The target is a Clp R domain-containing protein from Herbidospora.

Target sequence: MISTVARGVPVFRRGVLRGPVERFLTTNAERVLVLADQEAVAAHAPQVAPEHVMAALLKNGNGVAVLCLRRLGAGPRELADAPQADDPPTTHGITAVLEQARHQAHLLGHRYIGTEHLLLALAEEAPDLLARHGADPATLRRQVVSVLREPVPAGWVWP

Starting binder sequence: QVSEKEFEEAKKEALAKANGRLSDESLRRFDEKFEIVKAFARIDGMTLDQVREELIDFVEHLLEEQAQ

This is the structural model for those sequences.
Amino acid sequence: MISTVARGVPVFRRGVLRGPVERFLTTNAERVLVLADQEAVAAHAPQVAPEHVMAALLKNGNGVAVLCLRRLGAGPRELADAPQADDPPTTHGITAVLEQARHQAHLLGHRYIGTEHLLLALAEEAPDLLARHGADPATLRRQVVSVLREPVPAGWVWP
Amino acid sequence: QVSEKEFEEAKKEALAKANGRLSDESLRRFDEKFEIVKAFARIDGMTLDQVREELIDFVEHLLEEQAQ
Repeated sequence: MISTVARGVPVFRRGVLRGPVERFLTTNAERVLVLADQEAVAAHAPQVAPEHVMAALLKNGNGVAVLCLRRLGAGPRELADAPQADDPPTTHGITAVLEQARHQAHLLGHRYIGTEHLLLALAEEAPDLLARHGADPATLRRQVVSVLREPVPAGWVWP
Repeated sequence: QVSEKEFEEAKKEALAKANGRLSDESLRRFDEKFEIVKAFARIDGMTLDQVREELIDFVEHLLEEQAQ
């Protein structure tokens, strides 16, 4: 017979884990991904890559991710100066980054994917882009939680 | 990959289904959604039919929203 305890309360909350990523994006995260596509086009890249997402996070100029980066001492230009493509033949694009962002949102109990989750995903999937600023995953998670507990600063917009 | 010309054609097709009933605000929201769909078509490798369906679904959503 069926056990009545077969379902712990756990992780069957599958909202942000199911369906297209774009359904869960905040306004700022959508803008970042549009900017990332524009960065890839301008660079004549065959597809959107993690460095384009990083550049877009900084160029968006608003959102939780860019505030977190500024608090870690990163300037927009320094982070936007990802190494130019040295003709990498890889085609893995940013699918892993987007799935990681979904995962990071789930770990934080969020039903949305914000710029903070894109940033945390980059820290996991492309750490060299952030390593020069001491931006490891644990440090970024603490910053994200800290920023989200504060009132929205004047002139900033969440989501 | 869907070409820029194909994206523009899909945009025109979806707007035609609205029969001119979208408000100026809804048209601005549609243009924003269109840029998002283009970006995701490049990111996820969407087919042209998937692009068309997404745009048509959003037009229908906007029309339903306006009717409230």

All structures and binding changes described here are predictions of a computational model, not experimental observations.

Is the E35M+R42M+I43V mutant predicted to bind more strongly than the reference, meaning the best design so far and for now the starting binder?

Result: No, it is predicted to be a weaker binder. All three changes lie in the binder's second helix, where two charged residues become methionines and an isoleucine is shortened. Neither design settles into a reliable position on the target, so there are no contacts to explain the loss. The starting binder remains the reference.

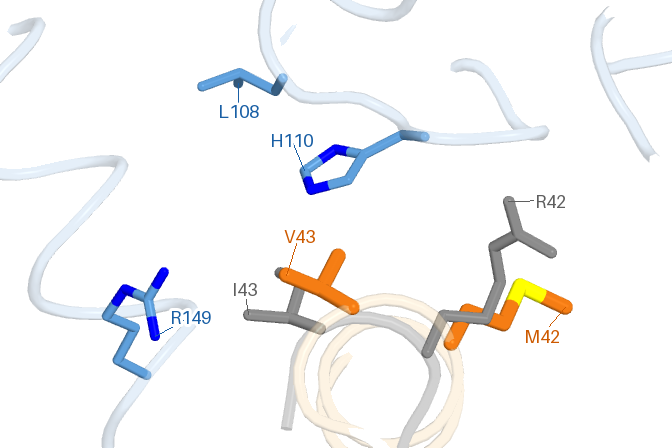
The binder's I43V and R42M near target L108, H110 and R149, with the old binder overlaid on the new pose, old side chains in gray, new ones in orange and target residues in blue. Dashes in these pictures mark polar contacts in a single prediction; a bond that most other predictions lack is treated as absent in the text.

Is I43V on its own expected to be deleterious to binding?

Result: Yes, it is predicted to be deleterious. Valine keeps isoleucine's branched shape but is one carbon smaller. Again the model cannot place either binder with confidence, so the cause is unclear, and the change is dropped.

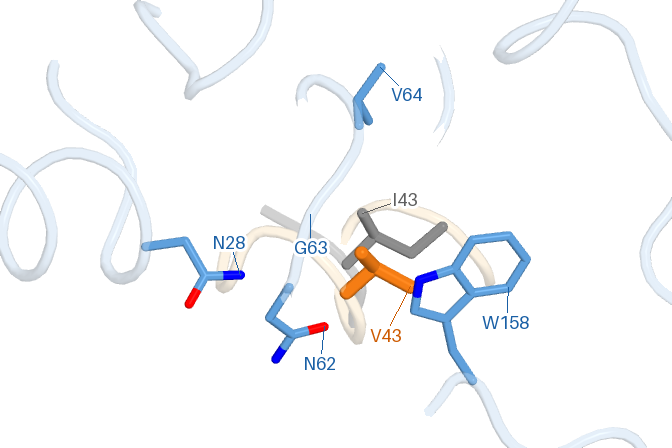
I43V near target N28, N62, G63, V64 and W158, with the old binder overlaid on the new pose.

Does I36L affect how the binder is predicted to bind the target?

Result: It seems to: predicted binding improves. A well-defined pose now appears, with the binder's L36, in the second helix, resting against E30 and V34 on a target helix. Leucine is the same size as isoleucine but branches farther from the backbone and is more at home in a helix. Either property may help it settle against the valine and the nonpolar stem of the glutamate. This mutant becomes the reference.

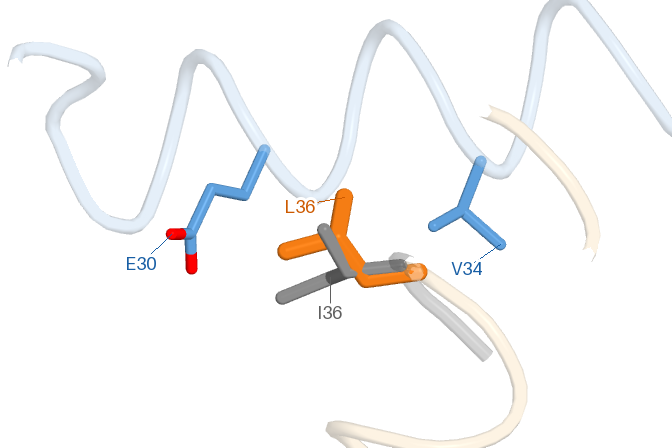
I36L with target E30 and V34.

Suppose the budget covers only mutants predicted to improve binding. Does K33R+D44L+M46R qualify?

Result: It qualifies; predicted binding goes up. In the reference, the binder's D44 puts a negative charge close to the target's negative E22. L44 removes that charge and lightly brushes target E22 and L98. In the loop after the second helix, M46 has no lasting contact, whereas R46 forms a salt bridge with E22. Binder position 33 makes no steady contact as either lysine or arginine.

Trading repulsion for attraction around E22 is a plausible explanation, though no single change can be credited. All three are carried forward.

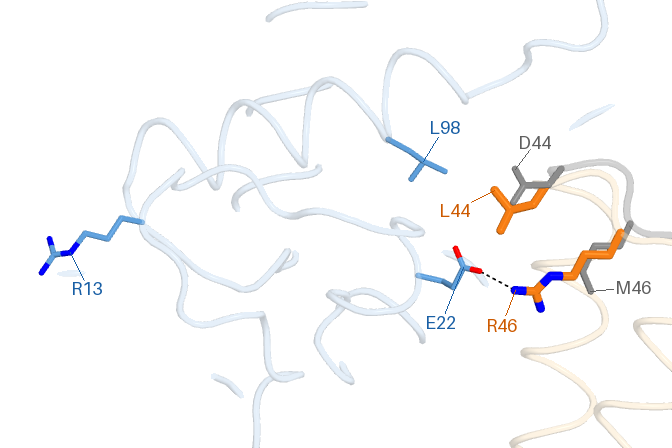
D44L and M46R with target R13, E22 and L98.

You are deciding whether to order E35D+I43V. Is it predicted to bind better or worse than the reference?

Result: Much worse; predicted binding drops sharply. The binder's E35 grazes target V34 and Q38, while the shorter D35 reaches only V34. Binder position 43 packs against target V48 and I94 as either isoleucine or valine.

These small differences hardly account for so large a loss. Valine may fill the nonpolar patch less fully, and aspartate is less favorable in a helix than glutamate, but their shares cannot be separated. Neither change is kept.

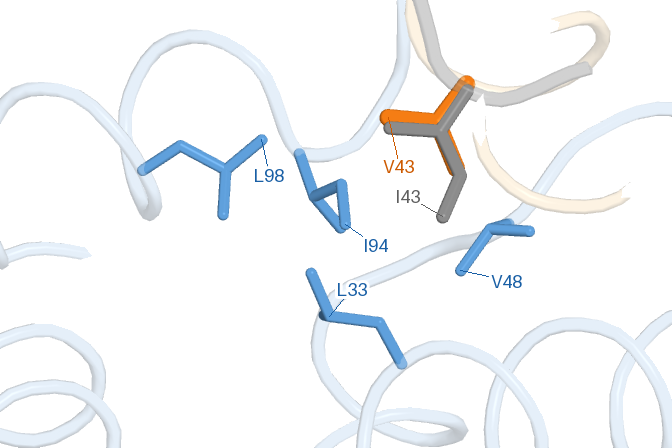
I43V with target L33, V48, I94 and L98.

In plain terms, is E35W+R42I+L44R predicted to help or harm binding?

Result: It harms predicted binding, and badly. The reference has a salt bridge from binder R42 to target D37, with lighter contacts from E35 to target V34 and Q38 and from L44 to target E22 and L98. The mutant has no dependable pose at all.

Isoleucine cannot form that salt bridge, tryptophan may be too bulky at 35, and arginine at 44 brings a charge toward the nonpolar L98. Any of these could contribute. The reference stands.

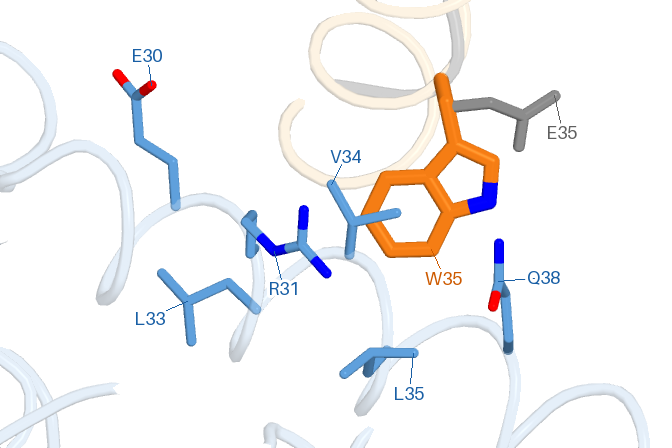
E35W with target E30, R31, L33, V34, L35 and Q38, with the mutant overlaid on the earlier design's pose.

Is the L44I mutant a stronger binder in the model?

Result: No, it is predicted to be weaker. The binder's L44 lightly touches both E22 and L98 of the target, whereas I44 presses more firmly on E22 and no longer reaches L98. Giving up a nonpolar partner for closer contact with a charged one may be a poor trade, and isoleucine also suits a helix less well. Leucine stays.

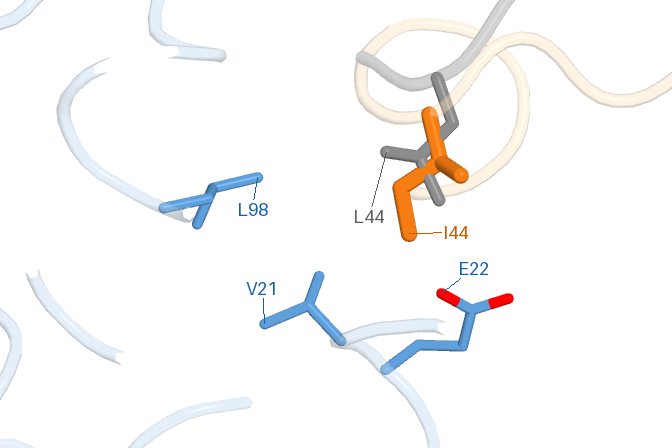
L44I with target V21, E22 and L98.

Is F40I+R42K+R46H expected to be deleterious to binding?

Result: No, it is predicted to be about neutral. The binder's F40, in the second helix, lies against target E22, L25 and L33, and the smaller I40 retains only E22. K42 preserves the salt bridge to target D37 and also packs against that residue. H46 offers target E22 a hydrogen bond in place of arginine's salt bridge.

Both acidic target residues still have a partner, which may be why the set is tolerated, although gains and losses could also be cancelling. The reference is unchanged.

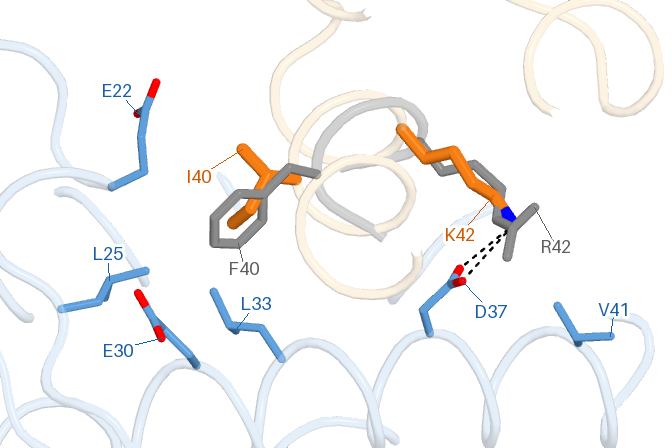
F40I and R42K with target E22, L25, E30, L33, D37 and V41.

Does Q1M affect predicted binding to the target?

Result: It seems to: predicted binding weakens. This is the binder's first residue, in a loop, and neither the polar glutamine nor the nonpolar methionine holds a steady contact with the target. The contacts do not explain the loss, and glutamine is retained.

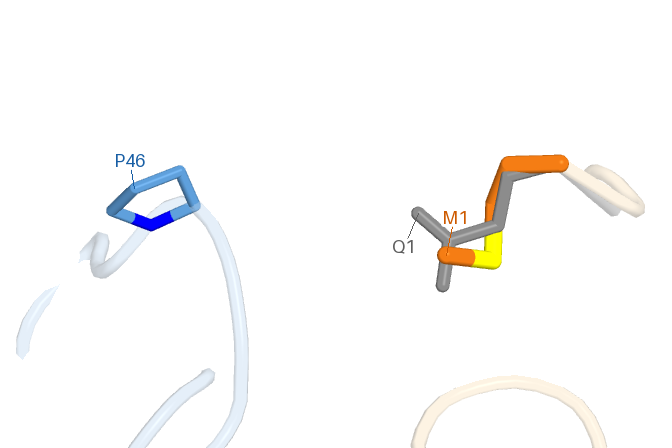
Q1M with target P46.

If only predicted improvements are worth paying for, does E35L qualify?

Result: It does; predicted binding rises. The binder's L35 skims the same target residues as E35, namely V34 and Q38, so the gain does not come from a new partner. A moderately sized, uncharged side chain that favors a helix probably suits the spot beside V34 better than an acid does. Nonpolar character is no guarantee, since methionine and tryptophan here belonged to weaker mutants, albeit with other changes. E35L joins the reference.

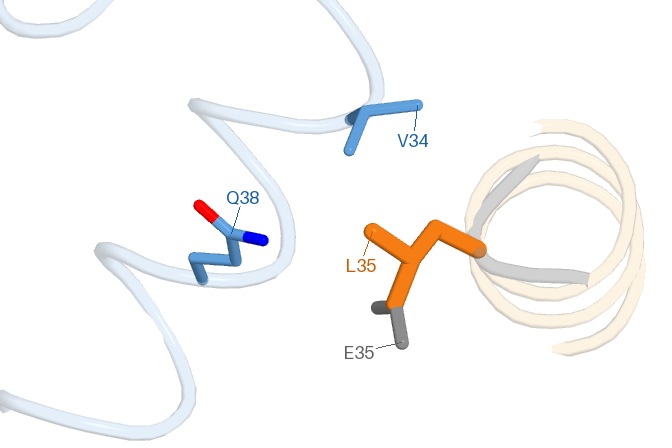
E35L with target V34 and Q38.

Before ordering I43M, would you expect it to bind better or worse than the reference?

Result: Worse; predicted binding drops. The binder's M43 lies against target V48 and I94, just as I43 does. Nearby, binder L35 now packs on target V34, while binder A39 loses its contact with that valine. In this setting the longer, more flexible methionine finds no new partner, which may leave nothing to repay the cost of holding it still. The reference keeps I43.

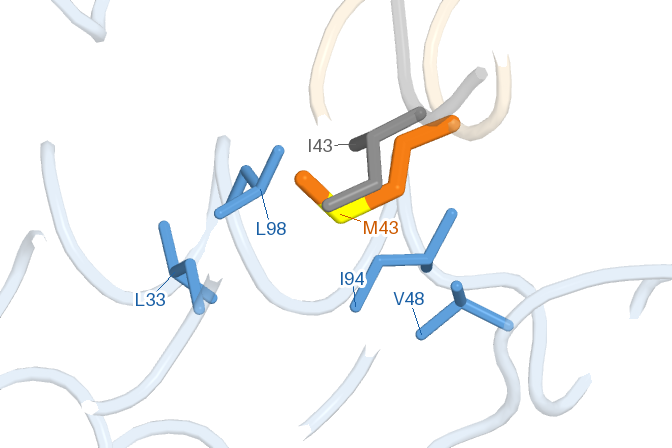
I43M with target L33, V48, I94 and L98.

Put simply, does D31E+H61E help or harm predicted binding?

Result: Neither, really. Binder position 31 is in the second helix and position 61 in the third, and neither has a persistent contact with the target before or after. A flat outcome fits their lack of a direct role, and the changes are not adopted.

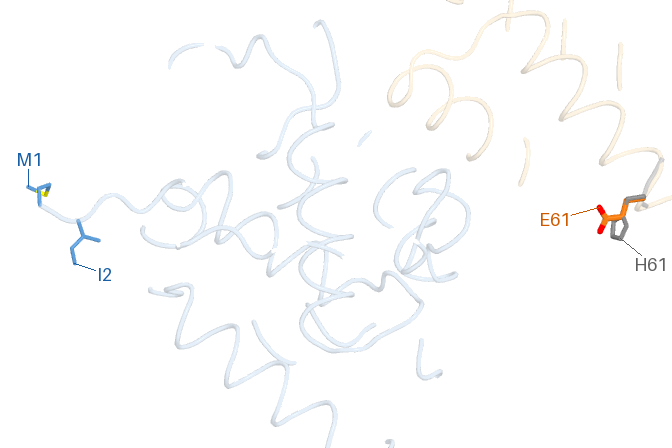
H61E with target M1 and I2.

Is the L35E+L36I+R46M mutant predicted to be a stronger binder?

Result: No, it is predicted to be far weaker. Each change restores a starting residue. Binder position 35 loses its light touch on target V34 and Q38, and I36 keeps V34 but loses target E30. M46 only grazes target E22, where arginine makes a salt bridge.

The binder also shifts: its R33 pairs with target E30, its F40 packs on E30, and its I43 meets target L33. These new contacts evidently do not compensate. The loss agrees with the earlier single-change gains from leucine at 35 and 36, though the share due to R46M is unknown. The reference is retained.

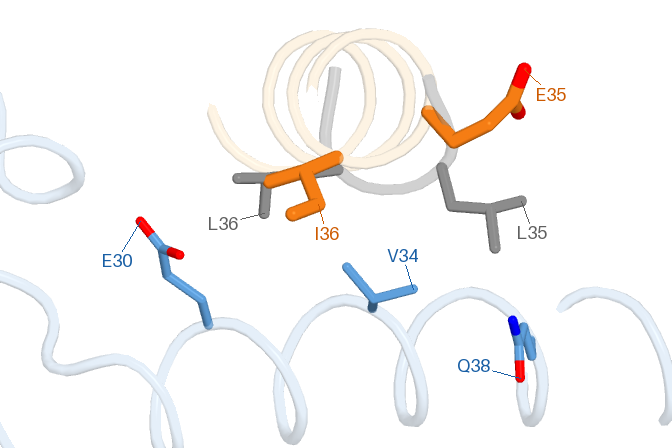
L36I and L35E with target E30, V34 and Q38.

Is F40L deleterious to binding in the model?

Result: No; it is predicted to be advantageous. The binder's F40 touches target E22, L25 and L33, while L40 packs only on E22, so the contacts alone do not explain the gain. Perhaps leucine lets the helix seat more comfortably than the rigid ring does. Smaller size may not be enough, since the mutant containing F40I showed no gain. F40L is carried forward.

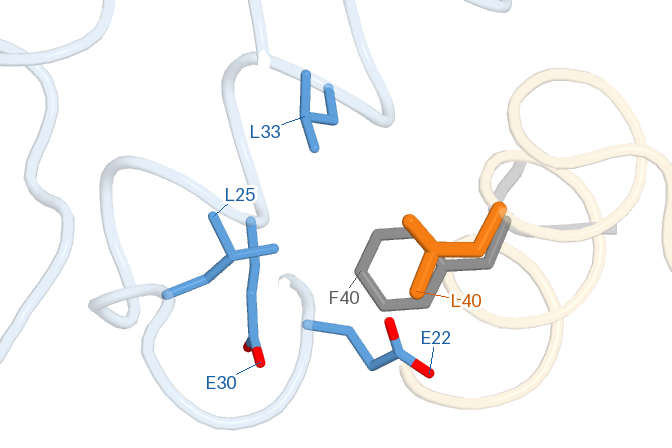
F40L with target E22, L25, E30 and L33.

Does L40I make a difference to predicted binding?

Result: It seems to: predicted binding weakens. Both side chains pack on target E22, and in the mutant the binder's L44 even gains packing against target T95 and L98. The contacts therefore give no reason for the decline. As at binder positions 36 and 44, leucine outperforms isoleucine, which suggests that branching next to the backbone is unwelcome at these helical sites. L40 stays.

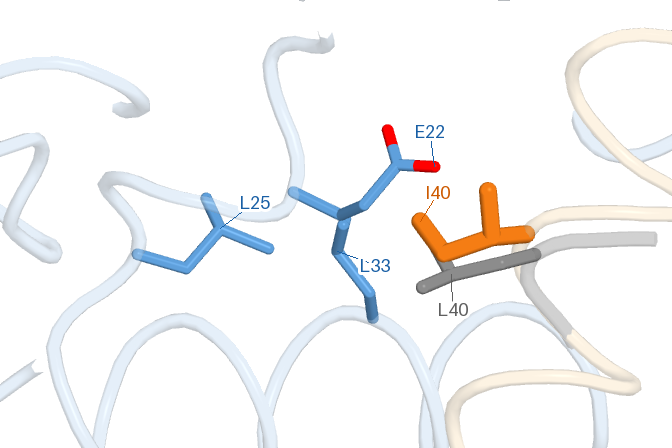
L40I with target E22, L25 and L33.

With funds only for predicted gains in binding, does I43M+D57K qualify?

Result: It qualifies; predicted binding goes up. The binder's M43 keeps isoleucine's contacts with target V48 and I94 and extends to target L33. Position 57, in the binder's third helix, makes no steady contact with either charge. Elsewhere, binder R33 gains a salt bridge to target E30, L40 reaches target V21, and L44 packs on target L98, while A39 loses target V34.

I43M alone was unfavorable when the binder still had F40. The smaller L40 may leave methionine room to reach L33, or D57K may help indirectly by making the binder less negative toward an acidic site. The two changes are not tested separately on this reference, and both are kept.

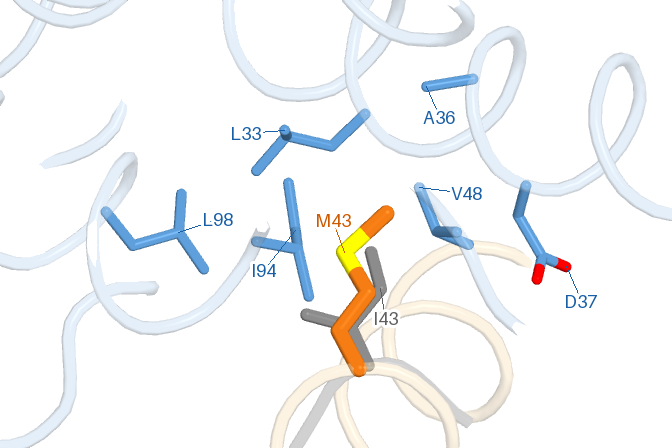
I43M with target L33, A36, D37, V48, I94 and L98.

This mutant is the best design overall. It differs from the start by K33R+E35L+I36L+F40L+I43M+D44L+M46R+D57K, and it is predicted to bind far better, with a confidently modelled interface.

Final binder sequence: QVSEKEFEEAKKEALAKANGRLSDESLRRFDERFLLVKALARMLGRTLDQVREELIKFVEHLLEEQAQ

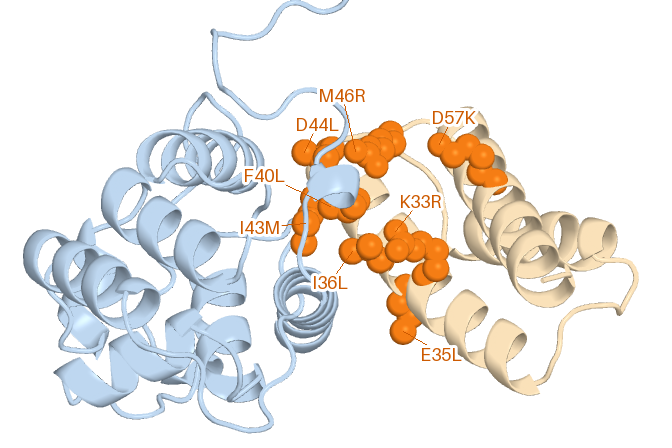
The whole final complex, with the target in pale blue, the binder in pale orange and side chains that differ from the start as orange spheres.

For this target, the predictions favor a binder whose second helix presents a nonpolar face flanked by positive charges. Leucine is preferred at binder position 35, against target V34; at 36, against E30 and V34; at 40, against V21 and E22; and at 44, against L98. Binder A39 rests on target D37. Position 43 needs a nonpolar side chain for target V48 and I94. Methionine there also reaches target L33, but it is favored only in the design that has L40 and K57.

The target's acidic residues are met by binder arginines, with R33 paired to E30, R42 to D37 and R46 to E22. Lysine at 42 and histidine at 46 appear tolerable, at least together with F40I.

The predictions argue against isoleucine at binder positions 36, 40 and 44, valine at 43, and an acid at 35. Negative charge near target E22 also looks best avoided, as with the original D44, although the binder's E54 still sits close to it and no change there has been tested.